An arginine on one helix of the target, an anti-sigma factor antagonist from Actinomycetes, is the most distinctive residue of the site considered here. It lies near a glutamate, beside a surface of valines and alanines formed by the helix and adjacent strands. The binder is a nanobody of 122 residues. Every structure and every effect on binding described here is computed, and none has been measured.

The target sequence is: MTAVPTTDLVSIDVTGSAATGVLLTVSGEVDSSTAPRLREVVDAAFADRVPALTVDLDGVTFLDSAGLCVLAGAHRRAAEGGVLLRVVASSRAVIRPLQITGLYDLLAVEHVQPGAGAGAA

The starting nanobody sequence is: QVQLQESGGGLVQPGGSLTLSCAASGYTDILYVTGWFRQAPGKENEGVAAINLKDGSTTYADSVKGRFTISRDNAKDTVYLRMNSLKPEDTAIYYCASAVLPTRSLDGFNYWGQGTQVTVSS

Residues are numbered sequentially along each chain, without an antibody numbering scheme. In the starting design, the nanobody's CDR1 loop meets target Pro36, Arg37, Glu40 and Val41. Its CDR3 loop lies over Val14, Val22 and the helix from Glu40 to Asp48, while the backbone of framework Gln1 hydrogen-bonds to target Glu40. All mutations are in the nanobody, and each variant is compared with its parent, the best design up to that point.

The first variant changes leucine 101 to methionine in CDR3, where the leucine rests against target Val22, Ala44, Ala45 and Asp48. Predicted binding is reduced, and the complex has no reliable pose. A branched leucine may suit this largely nonpolar patch better than a longer, more flexible chain.

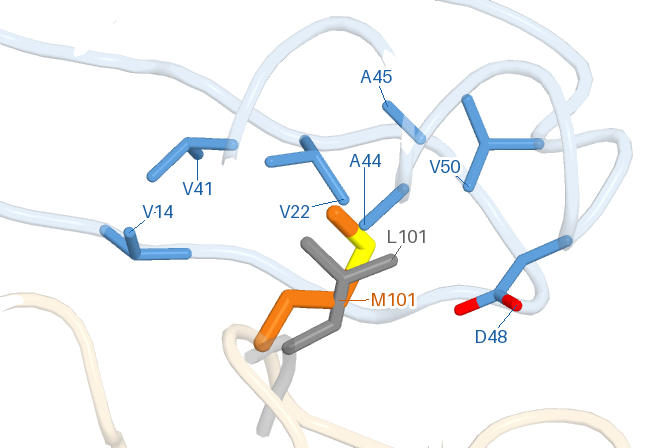
Leucine 101 to methionine near target Val22, Ala44, Ala45 and Asp48, with the old side chain gray, the new one orange and target residues blue. Only one of the repeated predictions is pictured each time, with dashes for its possible hydrogen bonds; the text follows the consensus of the predictions, so the two can differ.

In CDR1, Asp29 forms a salt bridge with target Arg37. Mutating aspartate 29 to serine greatly reduces predicted binding and leaves the nanobody's placement uncertain. Serine is short and neutral, so loss of the charge pair is the likely cause.

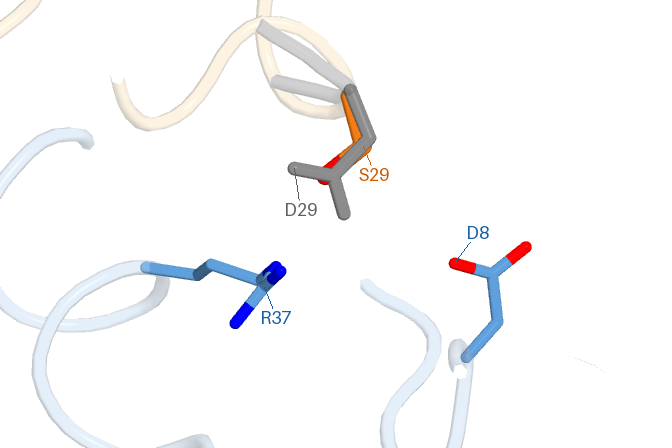
Aspartate 29 to serine, overlaid on the parent's pose, with target Asp8 and Arg37.

Proline 102 to glutamine replaces a CDR3 residue that lies against target Val14. The variant has reduced predicted binding and no dependable pose. Proline offers a nonpolar ring and restrains the backbone, and glutamine may give up both advantages.

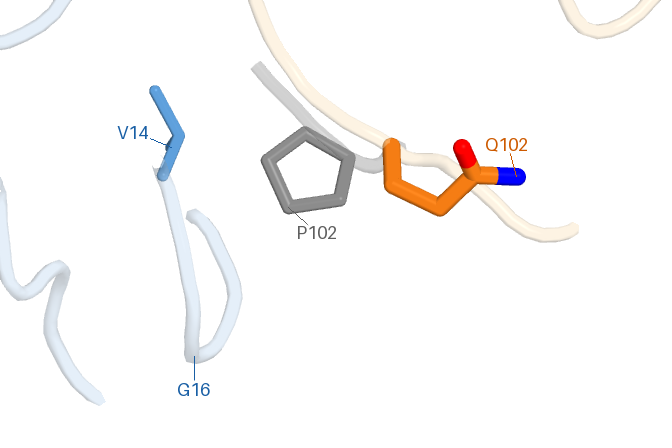
Proline 102 to glutamine, overlaid on the parent's pose, with target Val14 and Gly16.

Aspartate 107 to arginine reverses the charge of a CDR3 residue that only grazes target Asp48. Predicted binding is reduced, with no settled pose. The contacts do not explain this, since a positive charge near an aspartate might be expected to help.

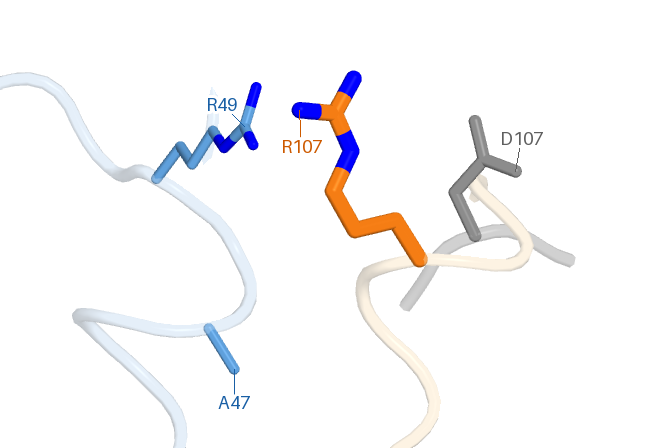
Aspartate 107 to arginine, with target Ala47 and Arg49.

The ring of CDR1 Tyr27 lies across target Pro36, Arg37 and Glu40. With tyrosine 27 to valine, predicted binding is sharply reduced. No reliable pose emerges, but valine is probably too small to cover a stretch of helix that a flat ring can span.

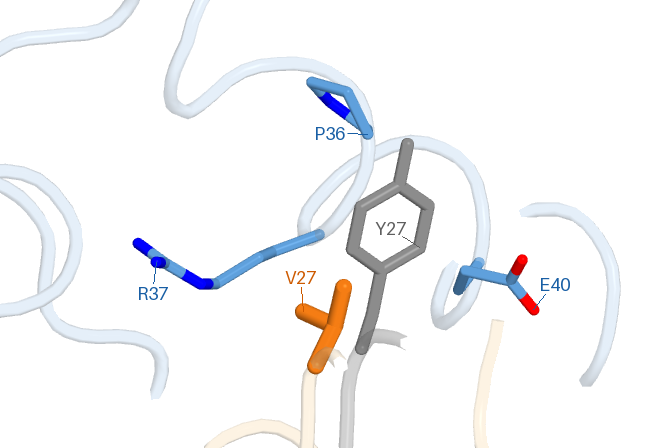
Tyrosine 27 to valine, with target Pro36, Arg37 and Glu40.

The next variant combines isoleucine 30 to leucine, leucine 101 to glutamate and tyrosine 111 to aspartate. In the parent, Ile30 contacts target Arg37, Glu40 and Val41, Leu101 covers the valine and alanine patch, and Tyr111 hydrogen-bonds to target Glu40. Together the mutations reduce predicted binding, and the pose is uncertain. The new acids could be repelled by target Asp48 and Glu40, although the separate effects cannot be resolved.

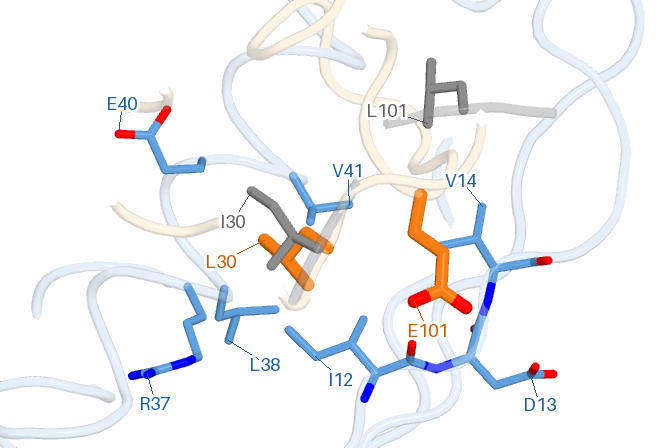
Leucine 101 to glutamate and isoleucine 30 to leucine, overlaid on the parent's pose, with target residues including Val14, Arg37, Glu40 and Val41.

Aspartate 29 to tyrosine puts an aromatic ring in place of the partner of target Arg37. A large reduction in predicted binding follows, without a credible pose. Since a small and a large neutral residue fare alike, charge seems to matter more here than size.

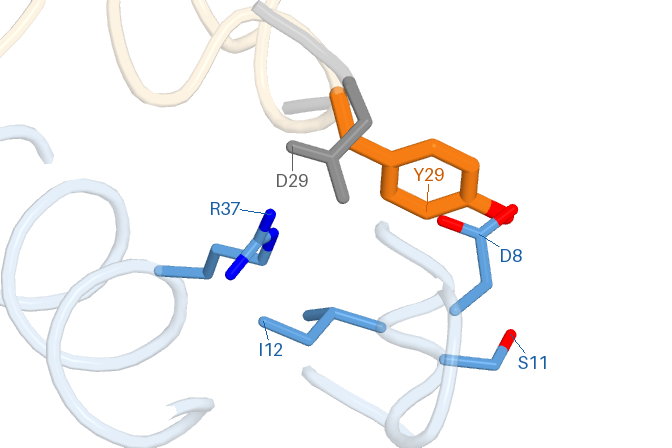
Aspartate 29 to tyrosine, overlaid on the parent's pose, with target Asp8, Ser11, Ile12 and Arg37.

Tyrosine 27 to leucine, aspartate 29 to glutamine and asparagine 110 to methionine are then made together. They replace the ring over target Pro36, Arg37 and Glu40, the salt bridge to Arg37, and a marginal CDR3 contact with Ala44 and Asp48. Predicted binding is greatly reduced, and the nanobody cannot be placed with confidence. Either CDR1 loss could suffice, judging from the single mutations, so little can be said about the methionine.

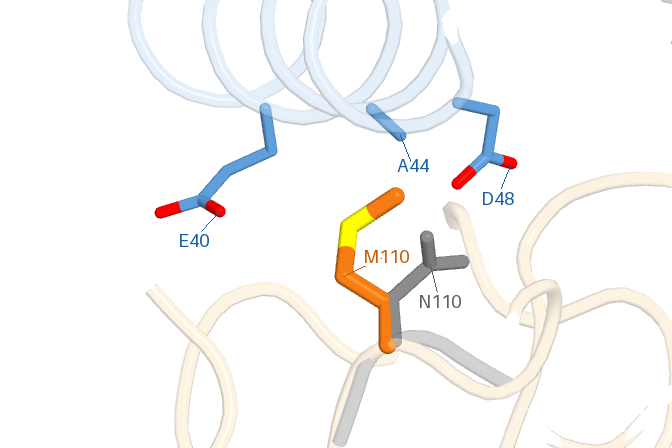
Asparagine 110 to methionine, overlaid on the parent's pose, with target Glu40, Ala44 and Asp48.

Leucine 106 to phenylalanine alters a CDR3 residue that has no persistent contact with the target. Predicted binding is improved, and this variant becomes the parent. The phenylalanine also stays clear of the target, while Leu101 loses its contact with target Val22. The contacts do not account for the gain, which may arise from how the loop packs within the nanobody.

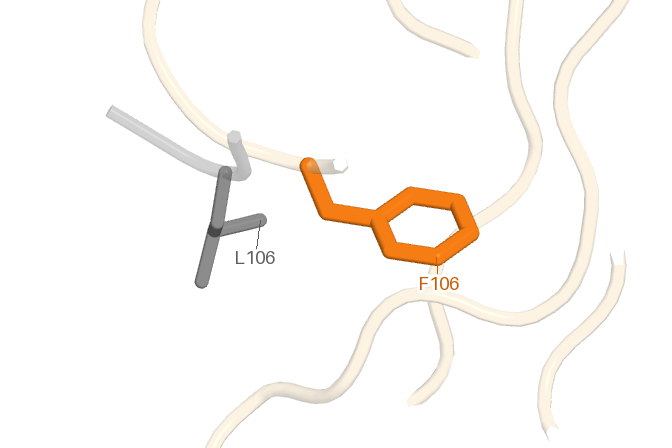
Leucine 106 to phenylalanine, with no target residue close enough to be drawn.

A further variant carries arginine 104 to asparagine, asparagine 110 to proline and tyrosine 111 to glycine. Arg104 brushes target Ala18 and Ala19, Asn110 brushes Ala44 and Asp48, and Tyr111 both rests on Glu40 and hydrogen-bonds to it. The combination strongly reduces predicted binding and yields no dependable pose. Removing the tyrosine may contribute, as may distortion of the backbone by adjacent proline and glycine.

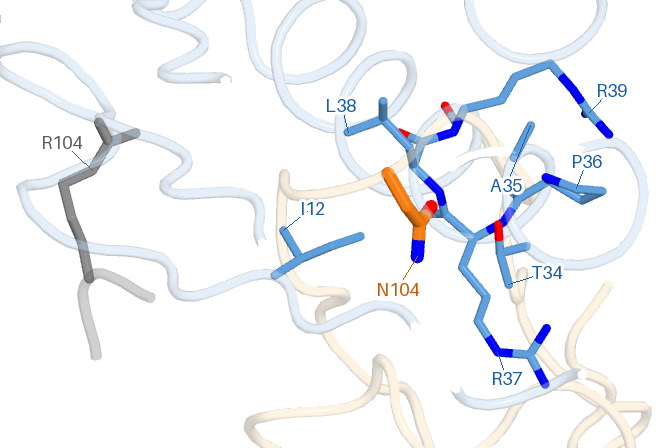
Arginine 104 to asparagine, overlaid on the parent's pose, with target Ile12 and the stretch from Thr34 to Arg39.

Leucine 101 to methionine is repeated in the new parent, where the leucine contacts target Ala44, Ala45 and Asp48. Again predicted binding is reduced. The methionine reaches target Val14 and Val22 and retains Ala45 and Asp48, but leaves Ala44. Its wider reach apparently does not make up for the compact fit of leucine against the helix.

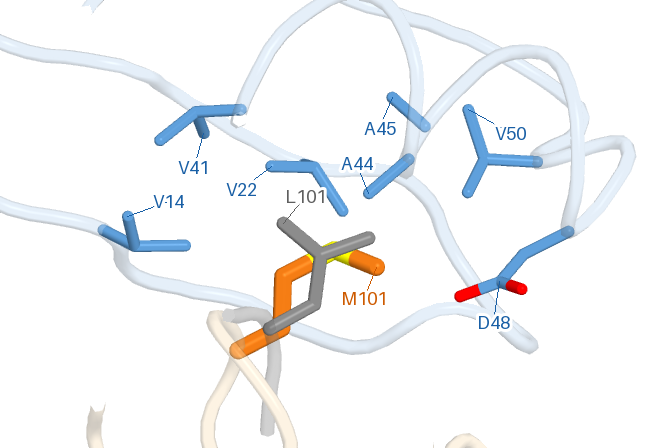
Leucine 101 to methionine, with target residues including Val14, Val22, Ala44, Ala45 and Asp48.

Valine 100 to serine, leucine 101 to valine and tyrosine 111 to leucine together alter the CDR3 contacts with target Val41, the Ala44 to Asp48 patch and Glu40, respectively. Predicted binding is much reduced, with no trustworthy pose. The variant gives up both nonpolar bulk and a hydrogen-bond donor, and either loss could be responsible.

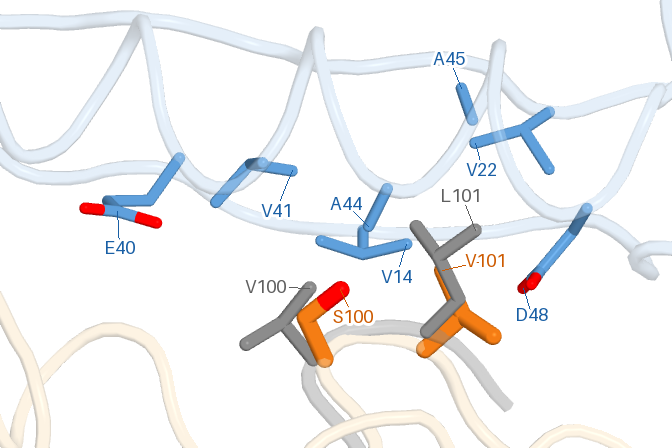
Leucine 101 to valine and valine 100 to serine, overlaid on the parent's pose, with target residues including Val41, Ala44, Ala45 and Asp48.

Asparagine 110 to arginine lengthens a side chain that makes only glancing contact with target Ala44 and Asp48. The mutation improves predicted binding and is carried forward alongside Phe106. The arginine lies along target Ala44 and Ala47, hydrogen-bonds to the Ala47 backbone and forms a salt bridge with Asp48. It probably suits this end of the helix because its aliphatic stem can cover the alanines while its charged tip reaches the acid.

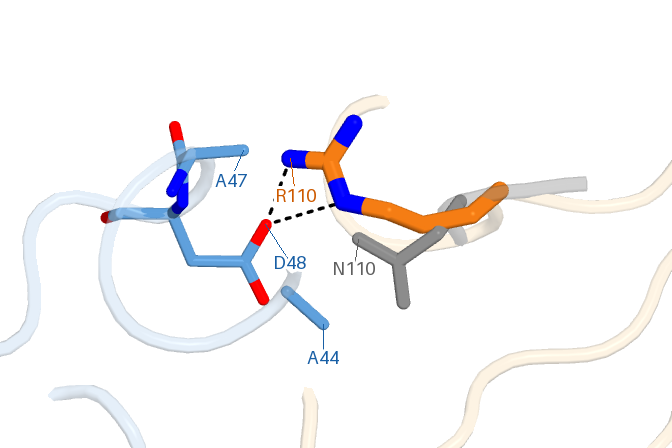
Asparagine 110 to arginine, with target Ala44, Ala47 and Asp48.

Arginine 110 to valine then exchanges this partner of target Ala44, Ala47 and Asp48 for a short nonpolar residue. Predicted binding is heavily reduced, and the pose becomes uncertain. Valine can supply neither the hydrogen bond nor the salt bridge, which supports a need for length and positive charge.

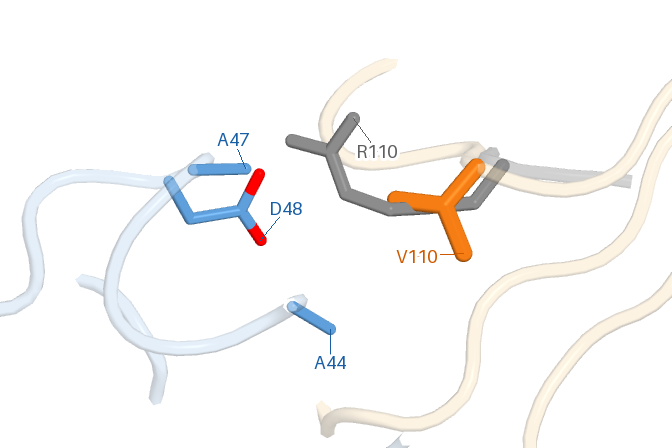
Arginine 110 to valine, with target Ala44, Ala47 and Asp48.

In CDR1, tyrosine 27 to tryptophan, isoleucine 30 to leucine and leucine 31 to isoleucine are introduced together. In this parent Tyr27 contacts target Pro36 and Arg37, Ile30 contacts Arg37, Glu40 and Val41, and Leu31 has no lasting target contact. Predicted binding is improved, and all three mutations pass into the parent. Trp27 extends to target Glu40, Leu30 keeps the same partners, and Ile31 remains out of contact. Elsewhere, Leu101 gains target Val14. Broader coverage by the larger ring is a plausible reason, but no single mutation can be credited.

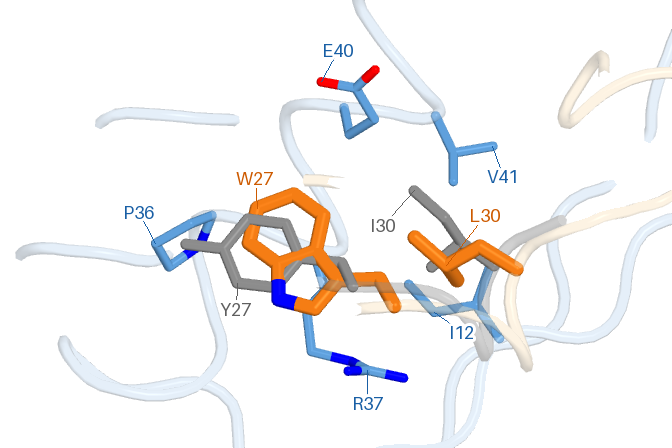
Isoleucine 30 to leucine and tyrosine 27 to tryptophan, with target Ile12, Pro36, Arg37, Glu40 and Val41.

Aspartate 29 to serine is tested again in this background, where the aspartate still pairs with target Arg37. The reduction in predicted binding is large. Ser29 makes no stable target contact and the nanobody shifts, suggesting that the salt bridge helps fix its orientation even after the gains elsewhere.

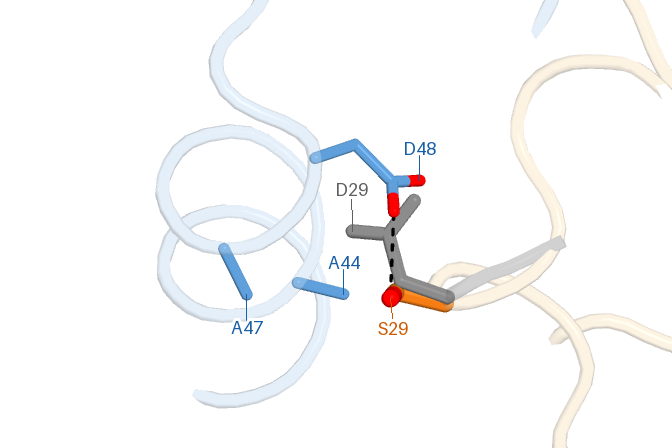
Aspartate 29 to serine, with the parent overlaid on the new pose, near target Ala44, Ala47 and Asp48.

Another variant joins leucine 30 to tyrosine, leucine 101 to tryptophan and tyrosine 111 to aspartate. Leu30 sits against target Arg37, Glu40 and Val41, Leu101 against Val14, Ala44 and Ala45, and Tyr111 is bonded to and packed against Glu40. Predicted binding is greatly reduced, and no convincing pose is found. The bulky rings may crowd sites fitted to leucine, but the new acid offers an equally plausible explanation.

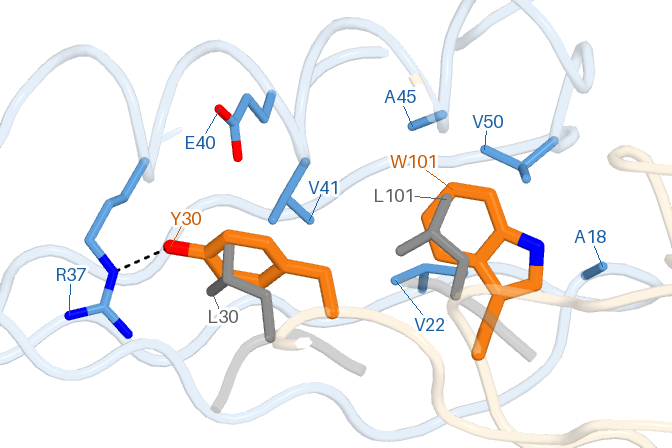
Leucine 101 to tryptophan and leucine 30 to tyrosine, with target residues including Val22, Arg37, Glu40, Val41 and Ala45.

Tyrosine 111 to aspartate is also made alone, replacing the ring that rests on and hydrogen-bonds to target Glu40. By itself it reduces predicted binding severely. Asp111 has no persistent target contact, and the pose moves. A short acid loses the ring and its hydroxyl and probably repels the glutamate, which may also help explain the earlier combinations containing it.

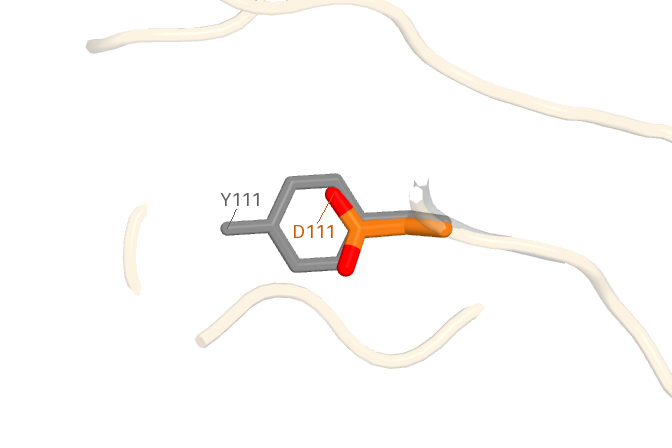
Tyrosine 111 to aspartate, with the parent overlaid on the new pose and no target residue close enough to be drawn.

The best design overall carries Trp27, Leu30, Ile31, Phe106 and Arg110, and its predicted binding is greatly improved over the start. In its confidently modelled interface, Tyr32 also rests on target Val14, and Pro102 on Val14 and Ser17. The contacts first seen for Arg110 are not among the principal ones in this final model, so their persistence is less certain.

Its sequence is: QVQLQESGGGLVQPGGSLTLSCAASGWTDLIYVTGWFRQAPGKENEGVAAINLKDGSTTYADSVKGRFTISRDNAKDTVYLRMNSLKPEDTAIYYCASAVLPTRSFDGFRYWGQGTQVTVSS

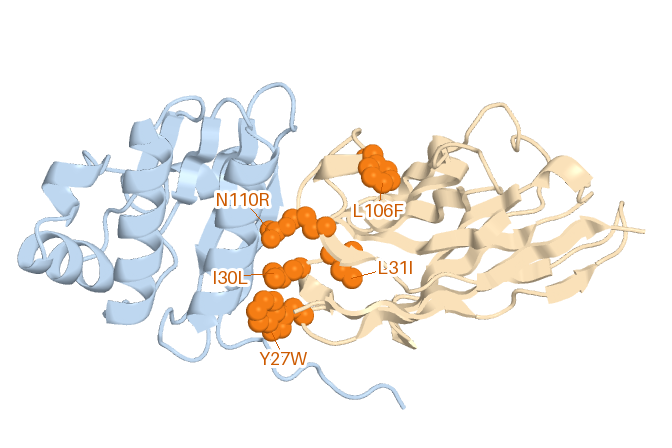
The final complex, with the target pale blue, the nanobody pale orange and side chains that differ from the start as orange spheres.

The predictions favor a binder that meets the charged residues of the target helix and covers the nonpolar surface beside them. Target Arg37 calls for aspartate at nanobody position 29, with a broad aromatic ring at 27 spanning Pro36 to Glu40 and leucine or isoleucine at 30 over Val41. Target Glu40 is best served by the ring and hydroxyl of Tyr111. Leucine at 101 and proline at 102 suit the patch around target Val14, Ala44 and Ala45, while arginine is favored at 110, near target Asp48, and phenylalanine at 106, apparently indirectly. The same predictions argue against neutral residues at 29, valine at 27 or 110, methionine at 101, glutamine at 102, arginine at 107, and an acid at 111 facing target Glu40.